Q: The target is a CdiI immunity protein domain-containing protein from Chloroflexota: MSDERLRKQIADFFVRTGHAHHQAFLETDGADPDWPLWYADYMREELAKLLNAEFTRSELTYLLVRLDKERAFNAPGSYWPDYYAKQLLNWYL

The starting binder is an antibody Fv: VH: EVQLVESGGGLVQPGGSLRLSCAASGFTYSNYNAHWVRQAPGKGLEWVAYINTKYGLTYYADSVKGRFTISADTSKNTAYLQMNSLRAEDTAVYYCARVEPVDPLYEREYWGQGTLVTVSS VL: DIQMTQSPSSLSASVGDRVTITCRASQSDYIDLAWYQQKPGKAPKLLIYSASYLESGVPSRFSGSRSGTDFTLTISSLQPEDFATYYCQQRNDVPWTFGQGTKVEIK

This is the structural model for those sequences.
């Protein structure tokens, strides 16, 4: 599988996760300050398979918090699912 | 009741200055992102500026860079656009859009009704 | 900068018609695309985000799709309240550029 195809798969998974999260938080219209925990719970098993990696929910939560901060500083105009996918591939290649 | 109210528009001569305000109420979180988007009469939408209040980062369209400054006072839930060295082509309705970045996919997006800026001699 | 070429610039349609509006991105990379509706004297209203996902409260007659660099907004059965101007916007790279707009008018 090419890195580009895998990147798009991971980016699409982040998009699907965001939709699922929004449905879970309809009462606050999507707002959830603890979204990294929720995303980590939702994504951990499938994301670990895609990256051929192992991480706990807590470790993935930390990675997501790190990604949010790094994007804001380094690539604020970038599309966040693609940014996250690129970085995760870079970390787990 | 979530509301965004823009203010500060008006008639100004070329070379003049205006400060636009975008006051937010009814939002849960004090950290947010704000955009200014403008629309010249009879024309399309043009993005102007963006601020990320969590990290204090700002970005500008090339057409306004060096002349406009976006800022925010999160304690007042208000974003500002300081517009200096105004030109006739800056004439537009200026919309404020607030984005709550509590979910990286979905940035809850709210818009004000706009404030008109007319730059004319 | 990513340019968005929107077409058509205007169209005339009747209530009940299927309406299709297209935006083409100048680059082939993954594009975060939004669709907005704007009525005269009003602020833009977000309809579709991430190319194909409906914003909360948007009627299901609106849909978005992507094929490569081509993005399509479809209104399956036009209603009286849908006569408006529609814009696409890429949210991928700063500056976040809009298409030129498509005015949907009563035939």

What is the site like?

A: It spans helices bearing charged residues and aromatics such as Trp35 and Tyr39, plus loops around Gly30 and Gly77. Numbering is sequential along each chain, antibody included. All structures and effects on binding here are computed predictions, not measurements.

Q: Is light-chain Y49R predicted to improve, impair or maintain binding?

A: This framework tyrosine's contacts are unknown, since the starting design has no reliable pose. The substitution is predicted to improve binding and is kept. Arginine makes no consistent target contact, leaving the gain unexplained.

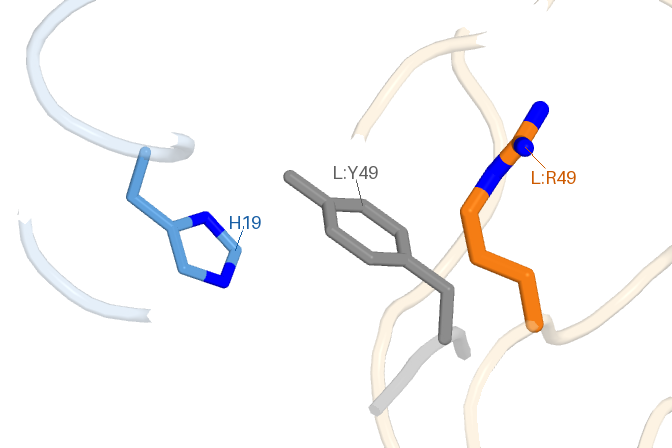
Light-chain Y49R near target His19, with the old side chain gray, the new one orange and target residues blue. Throughout, dashed lines are the polar contacts of just the one model drawn; the text counts only contacts that most of the models share.

Q: True or false: heavy-chain Y29K, replacing a CDR-H1 tyrosine resting on target Ala31, costs binding.

A: False; predicted binding is about the same, and tyrosine stays. Lysine only grazes target Thr28, Asp29 and Ala31, while packing changes elsewhere may balance out.

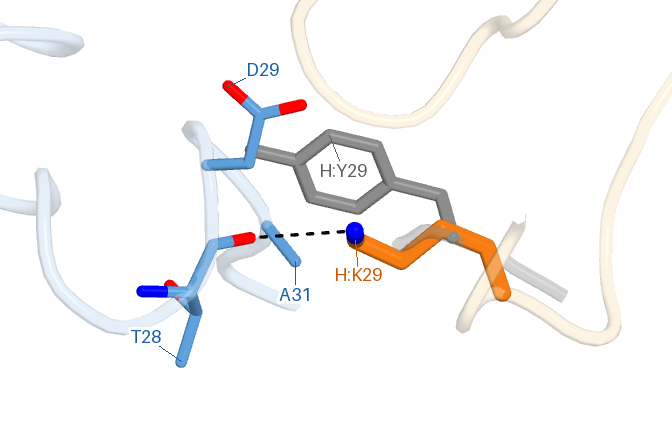
Heavy-chain Y29K near target Thr28, Asp29 and Ala31, with the old binder overlaid on the new pose.

Q: In CDR-H3, heavy-chain Asp103 hydrogen-bonds to target His21 and Tyr39. Would D103S loosen the grip?

A: No, the predicted grip tightens, and serine is kept. It merely brushes target His21 and Gly30, but the pose shifts, bringing heavy-chain Leu57 onto target Pro76 and heavy-chain Val102 onto target Gly30. A small, neutral residue may let the loop settle better.

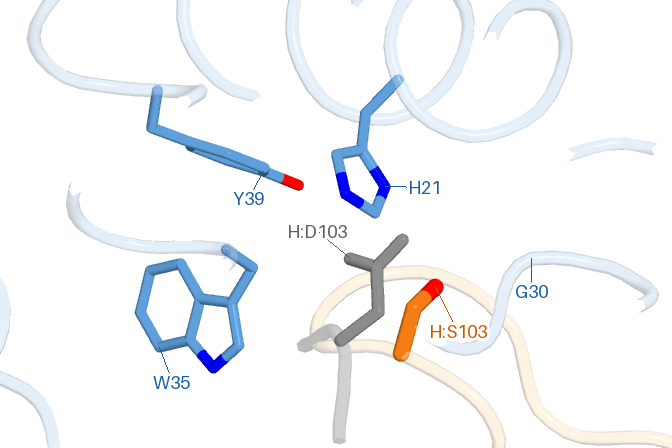
Heavy-chain D103S with target His21, Gly30, Trp35 and Tyr39.

Q: Heavy-chain Glu107 has no stable target contact. How does E107T affect the favourability of binding?

A: Computed favourability drops sharply, so glutamate stays. The variant cannot be placed reliably; perhaps glutamate supports the shape of CDR-H3.

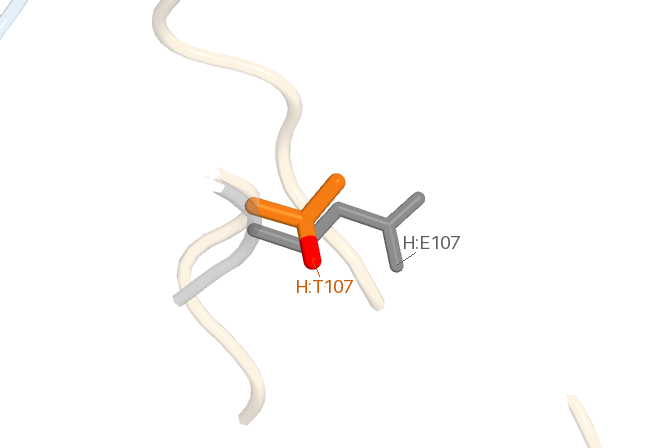
Heavy-chain E107T, with no target residue close enough to draw.

Q: What is the estimate for heavy-chain V102I with light-chain S28Y and N92S?

A: Beforehand, the valine packs against target Gly30 and Ala31, the serine has a backbone hydrogen bond to target Lys8, and the asparagine meets target Tyr79. Predicted binding improves, and all three carry forward. Isoleucine also reaches target Asp29, while the new tyrosine has no steady contact and the new serine only grazes Tyr79. Light-chain Asp29 gains a salt bridge to target Arg7. No single substitution can take the credit.

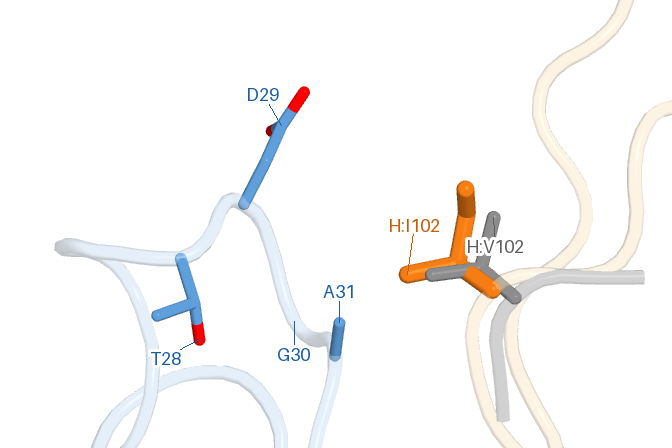
Heavy-chain V102I beside target Thr28 through Ala31.

Q: True or false: heavy-chain I102F and P104L with light-chain Y53F cost binding.

A: The isoleucine lies along target Asp29 to Ala31, the proline against target Trp35, Tyr39 and Trp80, and the tyrosine on target His19. True, much predicted binding is lost, and none is kept. In a shifted pose, heavy-chain Phe102 skims Ala31, leucine retains only Trp35, and light-chain Phe53 moves to target Lys8, Ala11 and Tyr79. The bulkier CDR-H3 may fit poorly.

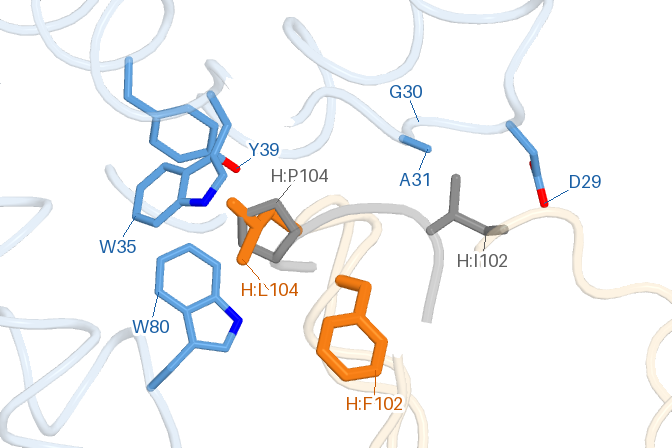
Heavy-chain P104L and I102F with target Asp29 through Ala31, Trp35, Tyr39 and Trp80.

Q: Heavy-chain Leu105 contacts target Val15, Gly18, His19 and Trp80, and light-chain Arg49 now touches His19 too. Would heavy-chain L105S with light-chain R49Y lose grip?

A: No, the modelled grip tightens greatly, making this the best design so far. The pose shifts, and serine hydrogen-bonds to the backbone of target Gly30 and Asp32 while touching Trp35. The restored tyrosine hydrogen-bonds to target His19 and packs against it and His22. Either substitution may contribute, and tyrosine's value may depend on its surroundings.

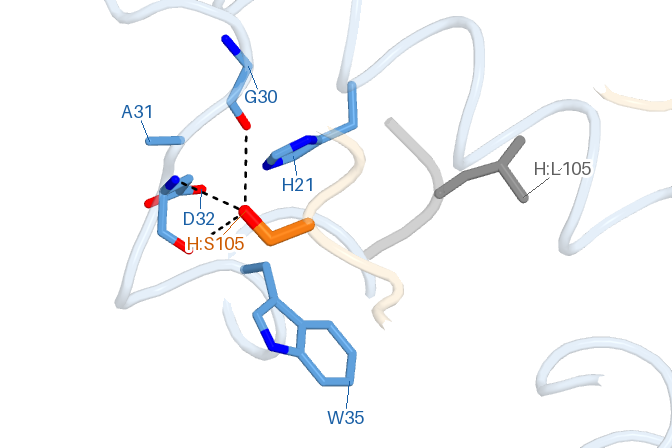
Heavy-chain L105S near target Gly30, Asp32 and Trp35, with the old binder overlaid on the new pose.

Q: Heavy-chain Ile102 now makes a backbone hydrogen bond to target Arg71. How does I102A affect favourability?

A: It is predicted to fall steeply, so isoleucine stays. Alanine holds no steady contact, and heavy-chain Ser105 loses its bonds to the target backbone. A branched side chain may help position the loop.

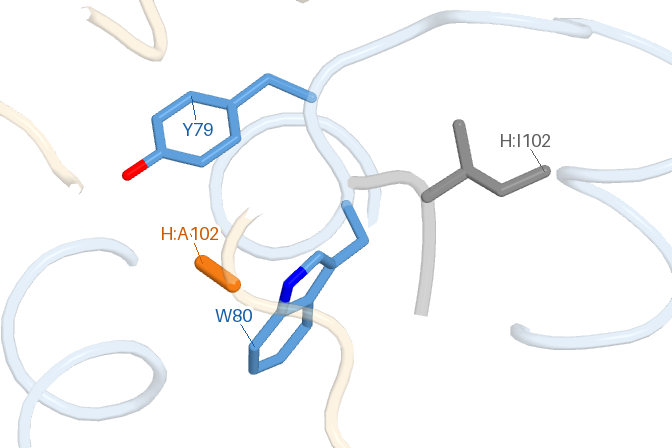
Heavy-chain I102A near target Tyr79 and Trp80, with the old binder overlaid on the new pose.

Q: In CDR-L1, light-chain Ile31 only brushes target Tyr79. Is I31V expected to improve, impair or maintain binding?

A: It is expected to impair binding and is dropped. Valine brushes Tyr79 too, so the contacts offer no explanation.

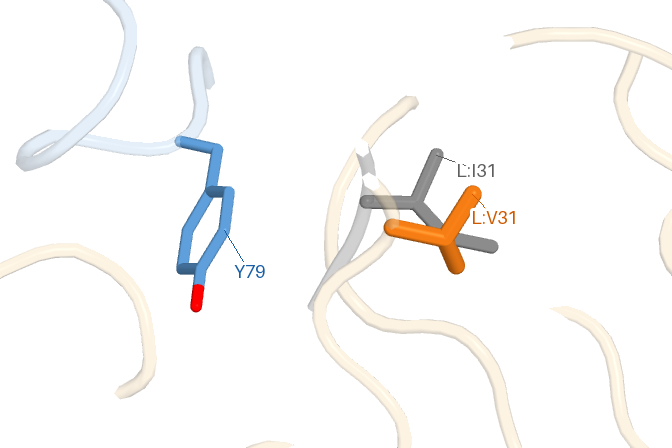
Light-chain I31V beside target Tyr79.

Q: True or false: heavy-chain Y29I and Y55Q with light-chain I31L cost binding.

A: Heavy-chain Tyr29 rests on target Ala31; Tyr55, in CDR-H2, hydrogen-bonds to target Asp68 and packs against Ala72; the isoleucine grazes target Tyr79. True, predicted binding falls, and the set is discarded. The new isoleucine loses steady contact, glutamine skims target Lys69, Ala72 and Phe73, and leucine still grazes Tyr79. Losing the Asp68 bond may matter, but its effect is not isolated.

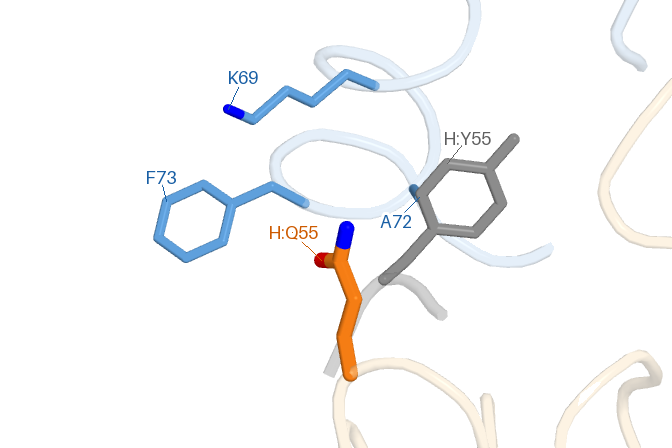
Heavy-chain Y55Q near target Lys69, Ala72 and Phe73, with the old binder overlaid on the new pose.

Q: Would light-chain I31K, at that same glancing contact, loosen the grip?

A: Yes, the expected grip loosens, and isoleucine stays. Lysine still grazes target Tyr79, but light-chain Asp29 loses its salt bridge to target Lys8. Isoleucine may help hold CDR-L1 in shape.

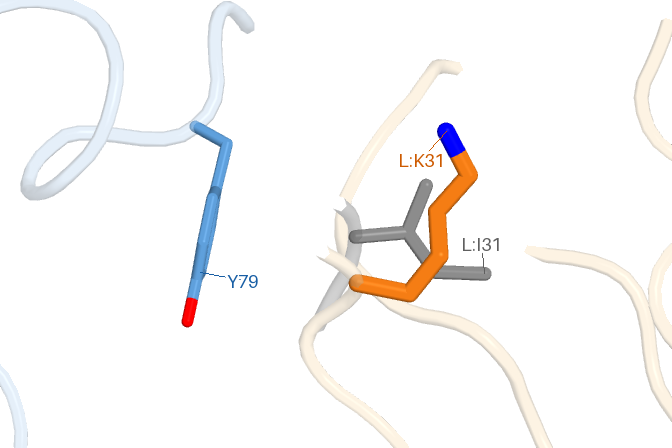
Light-chain I31K beside target Tyr79.

Q: Heavy-chain Pro104 nestles among target Trp35, Tyr39, Trp80 and Tyr84. What does P104M do to favourability?

A: Computed favourability goes far down, so proline stays. Methionine touches the same aromatics, but the backbone hydrogen bond switches from Tyr39 to Trp80 and the pose moves. Proline's compact, rigid ring probably matters beyond its hydrophobicity.

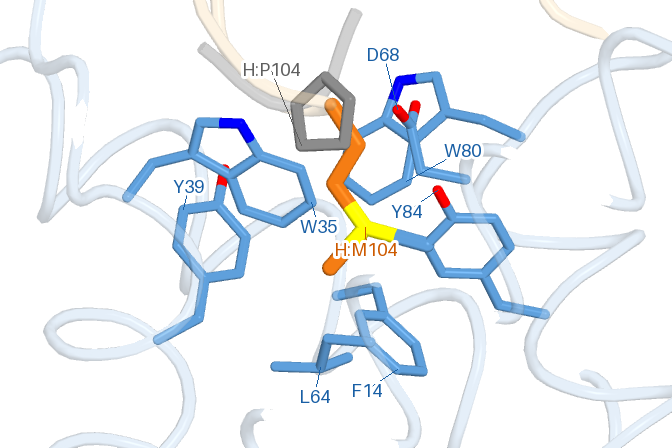
Heavy-chain P104M among target Trp35, Tyr39, Trp80 and Tyr84.

Q: What is the estimate for heavy-chain F27W with light-chain Y30N and Y53S?

A: The phenylalanine skims target Asp29. Light-chain Tyr30 packs against target Lys8, Ala11, Asp12, Tyr79 and Asp82 and hydrogen-bonds to Asp12, while light-chain Tyr53 covers target Val15 and His19. The trial is predicted to impair binding severely and is dropped. No dependable pose emerges; removing the tyrosine rings is a plausible but unproven cause.

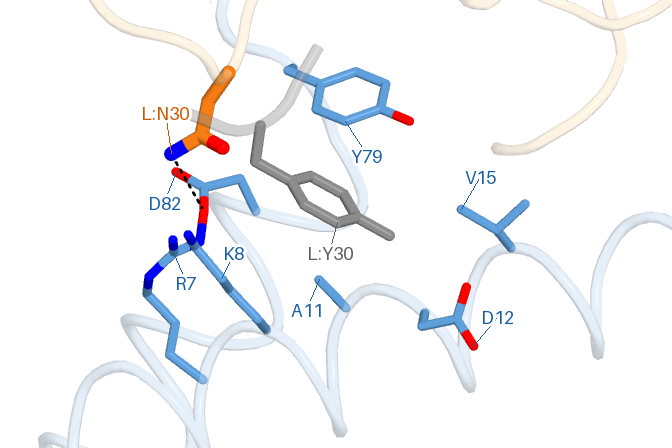
Light-chain Y30N among target Lys8, Ala11, Asp12, Tyr79 and Asp82.

Q: True or false: heavy-chain S105G, replacing the serine bonded to target Gly30 and Asp32, costs binding.

A: True, the predicted loss is large, and serine stays. The pose shifts, leaving glycine just brushing target Trp80. Glycine has no hydroxyl to offer and may also make the loop too flexible.

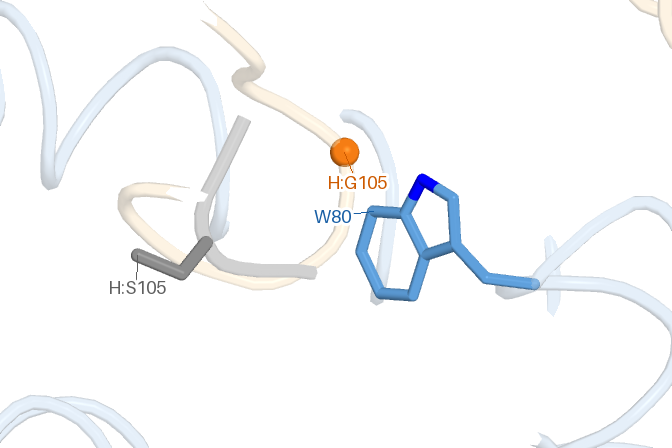
Heavy-chain S105G near target Trp80, with the old binder overlaid on the new pose.

Q: Would heavy-chain Y106F with light-chain Y49W and E55D lose grip?

A: Heavy-chain Tyr106 has a backbone hydrogen bond to target His22, light-chain Glu55 also bonds to His22, and light-chain Tyr49 bonds to target His19. Yes, the modelled grip loosens greatly, and none is kept. Phenylalanine packs against both histidines in a shifted pose, but tryptophan and aspartate make no lasting contact. The lost histidine bonds may be responsible.

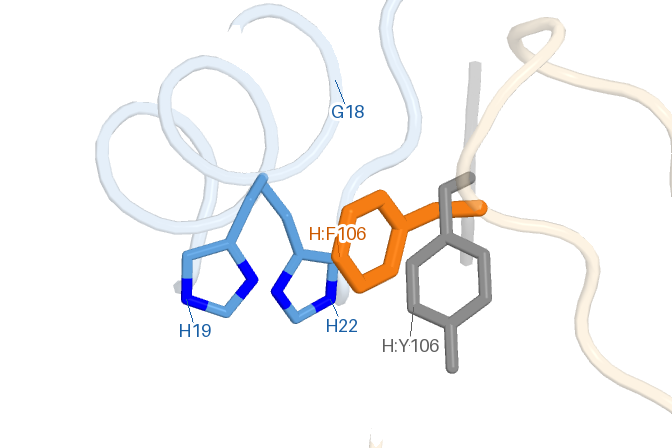
Heavy-chain Y106F with target Gly18, His19 and His22.

Q: How does heavy-chain Y55R, replacing the tyrosine on target Asp68 and Ala72, affect favourability?

A: It drops sharply in the prediction, so tyrosine stays. Arginine lies against target Ala72 and Pro76 without pairing with Asp68, and the pose shifts. Geometry seems to count for more here than opposite charge.

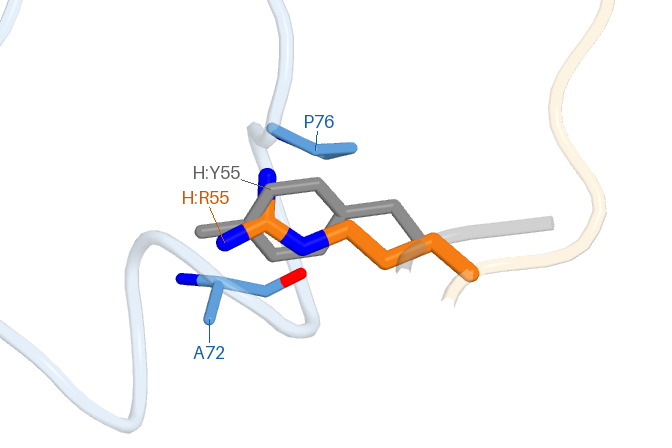
Heavy-chain Y55R near target Ala72 and Pro76, with the old binder overlaid on the new pose.

Q: Which design is best overall?

A: The one carrying heavy-chain V102I, D103S and L105S with light-chain S28Y and N92S. It has a confidently modelled interface and far better predicted binding than the start: VH: EVQLVESGGGLVQPGGSLRLSCAASGFTYSNYNAHWVRQAPGKGLEWVAYINTKYGLTYYADSVKGRFTISADTSKNTAYLQMNSLRAEDTAVYYCARVEPISPSYEREYWGQGTLVTVSS VL: DIQMTQSPSSLSASVGDRVTITCRASQYDYIDLAWYQQKPGKAPKLLIYSASYLESGVPSRFSGSRSGTDFTLTISSLQPEDFATYYCQQRSDVPWTFGQGTKVEIK

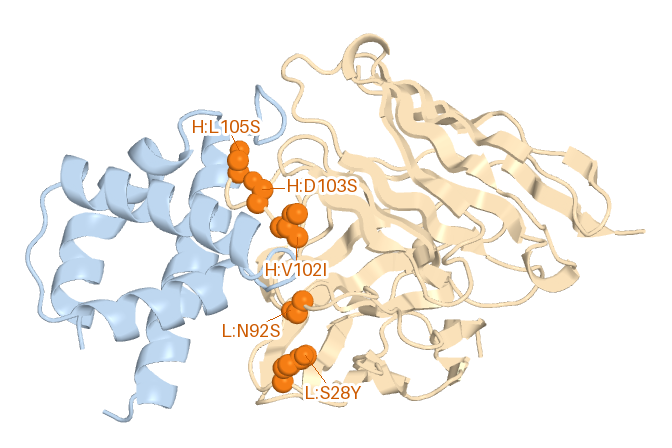
The final complex, with the target pale blue, the binder pale orange and side chains that differ from the start as orange spheres.

Q: What does this target want from a binder?

A: The predictions favour a precisely shaped heavy-chain CDR-H3, with branched Ile102, rigid Pro104 among the target's aromatics, and Ser105 offering a hydroxyl to the target backbone. They also prefer serine to aspartate at heavy-chain 103, and heavy-chain Tyr55 facing target Asp68.

On the light chain, they favour Tyr30 at target Asp12, and Tyr49, Tyr53 and Glu55 around target His19 and His22, though that evidence comes from contacts and grouped substitutions. Acidic light-chain Asp29 complements target Arg7 and Lys8.

They argue against enlarging heavy-chain Pro104, trimming heavy-chain Ile102 or Ser105, or assuming that residues with little contact, such as light-chain Ile31 and heavy-chain Glu107, are free to change.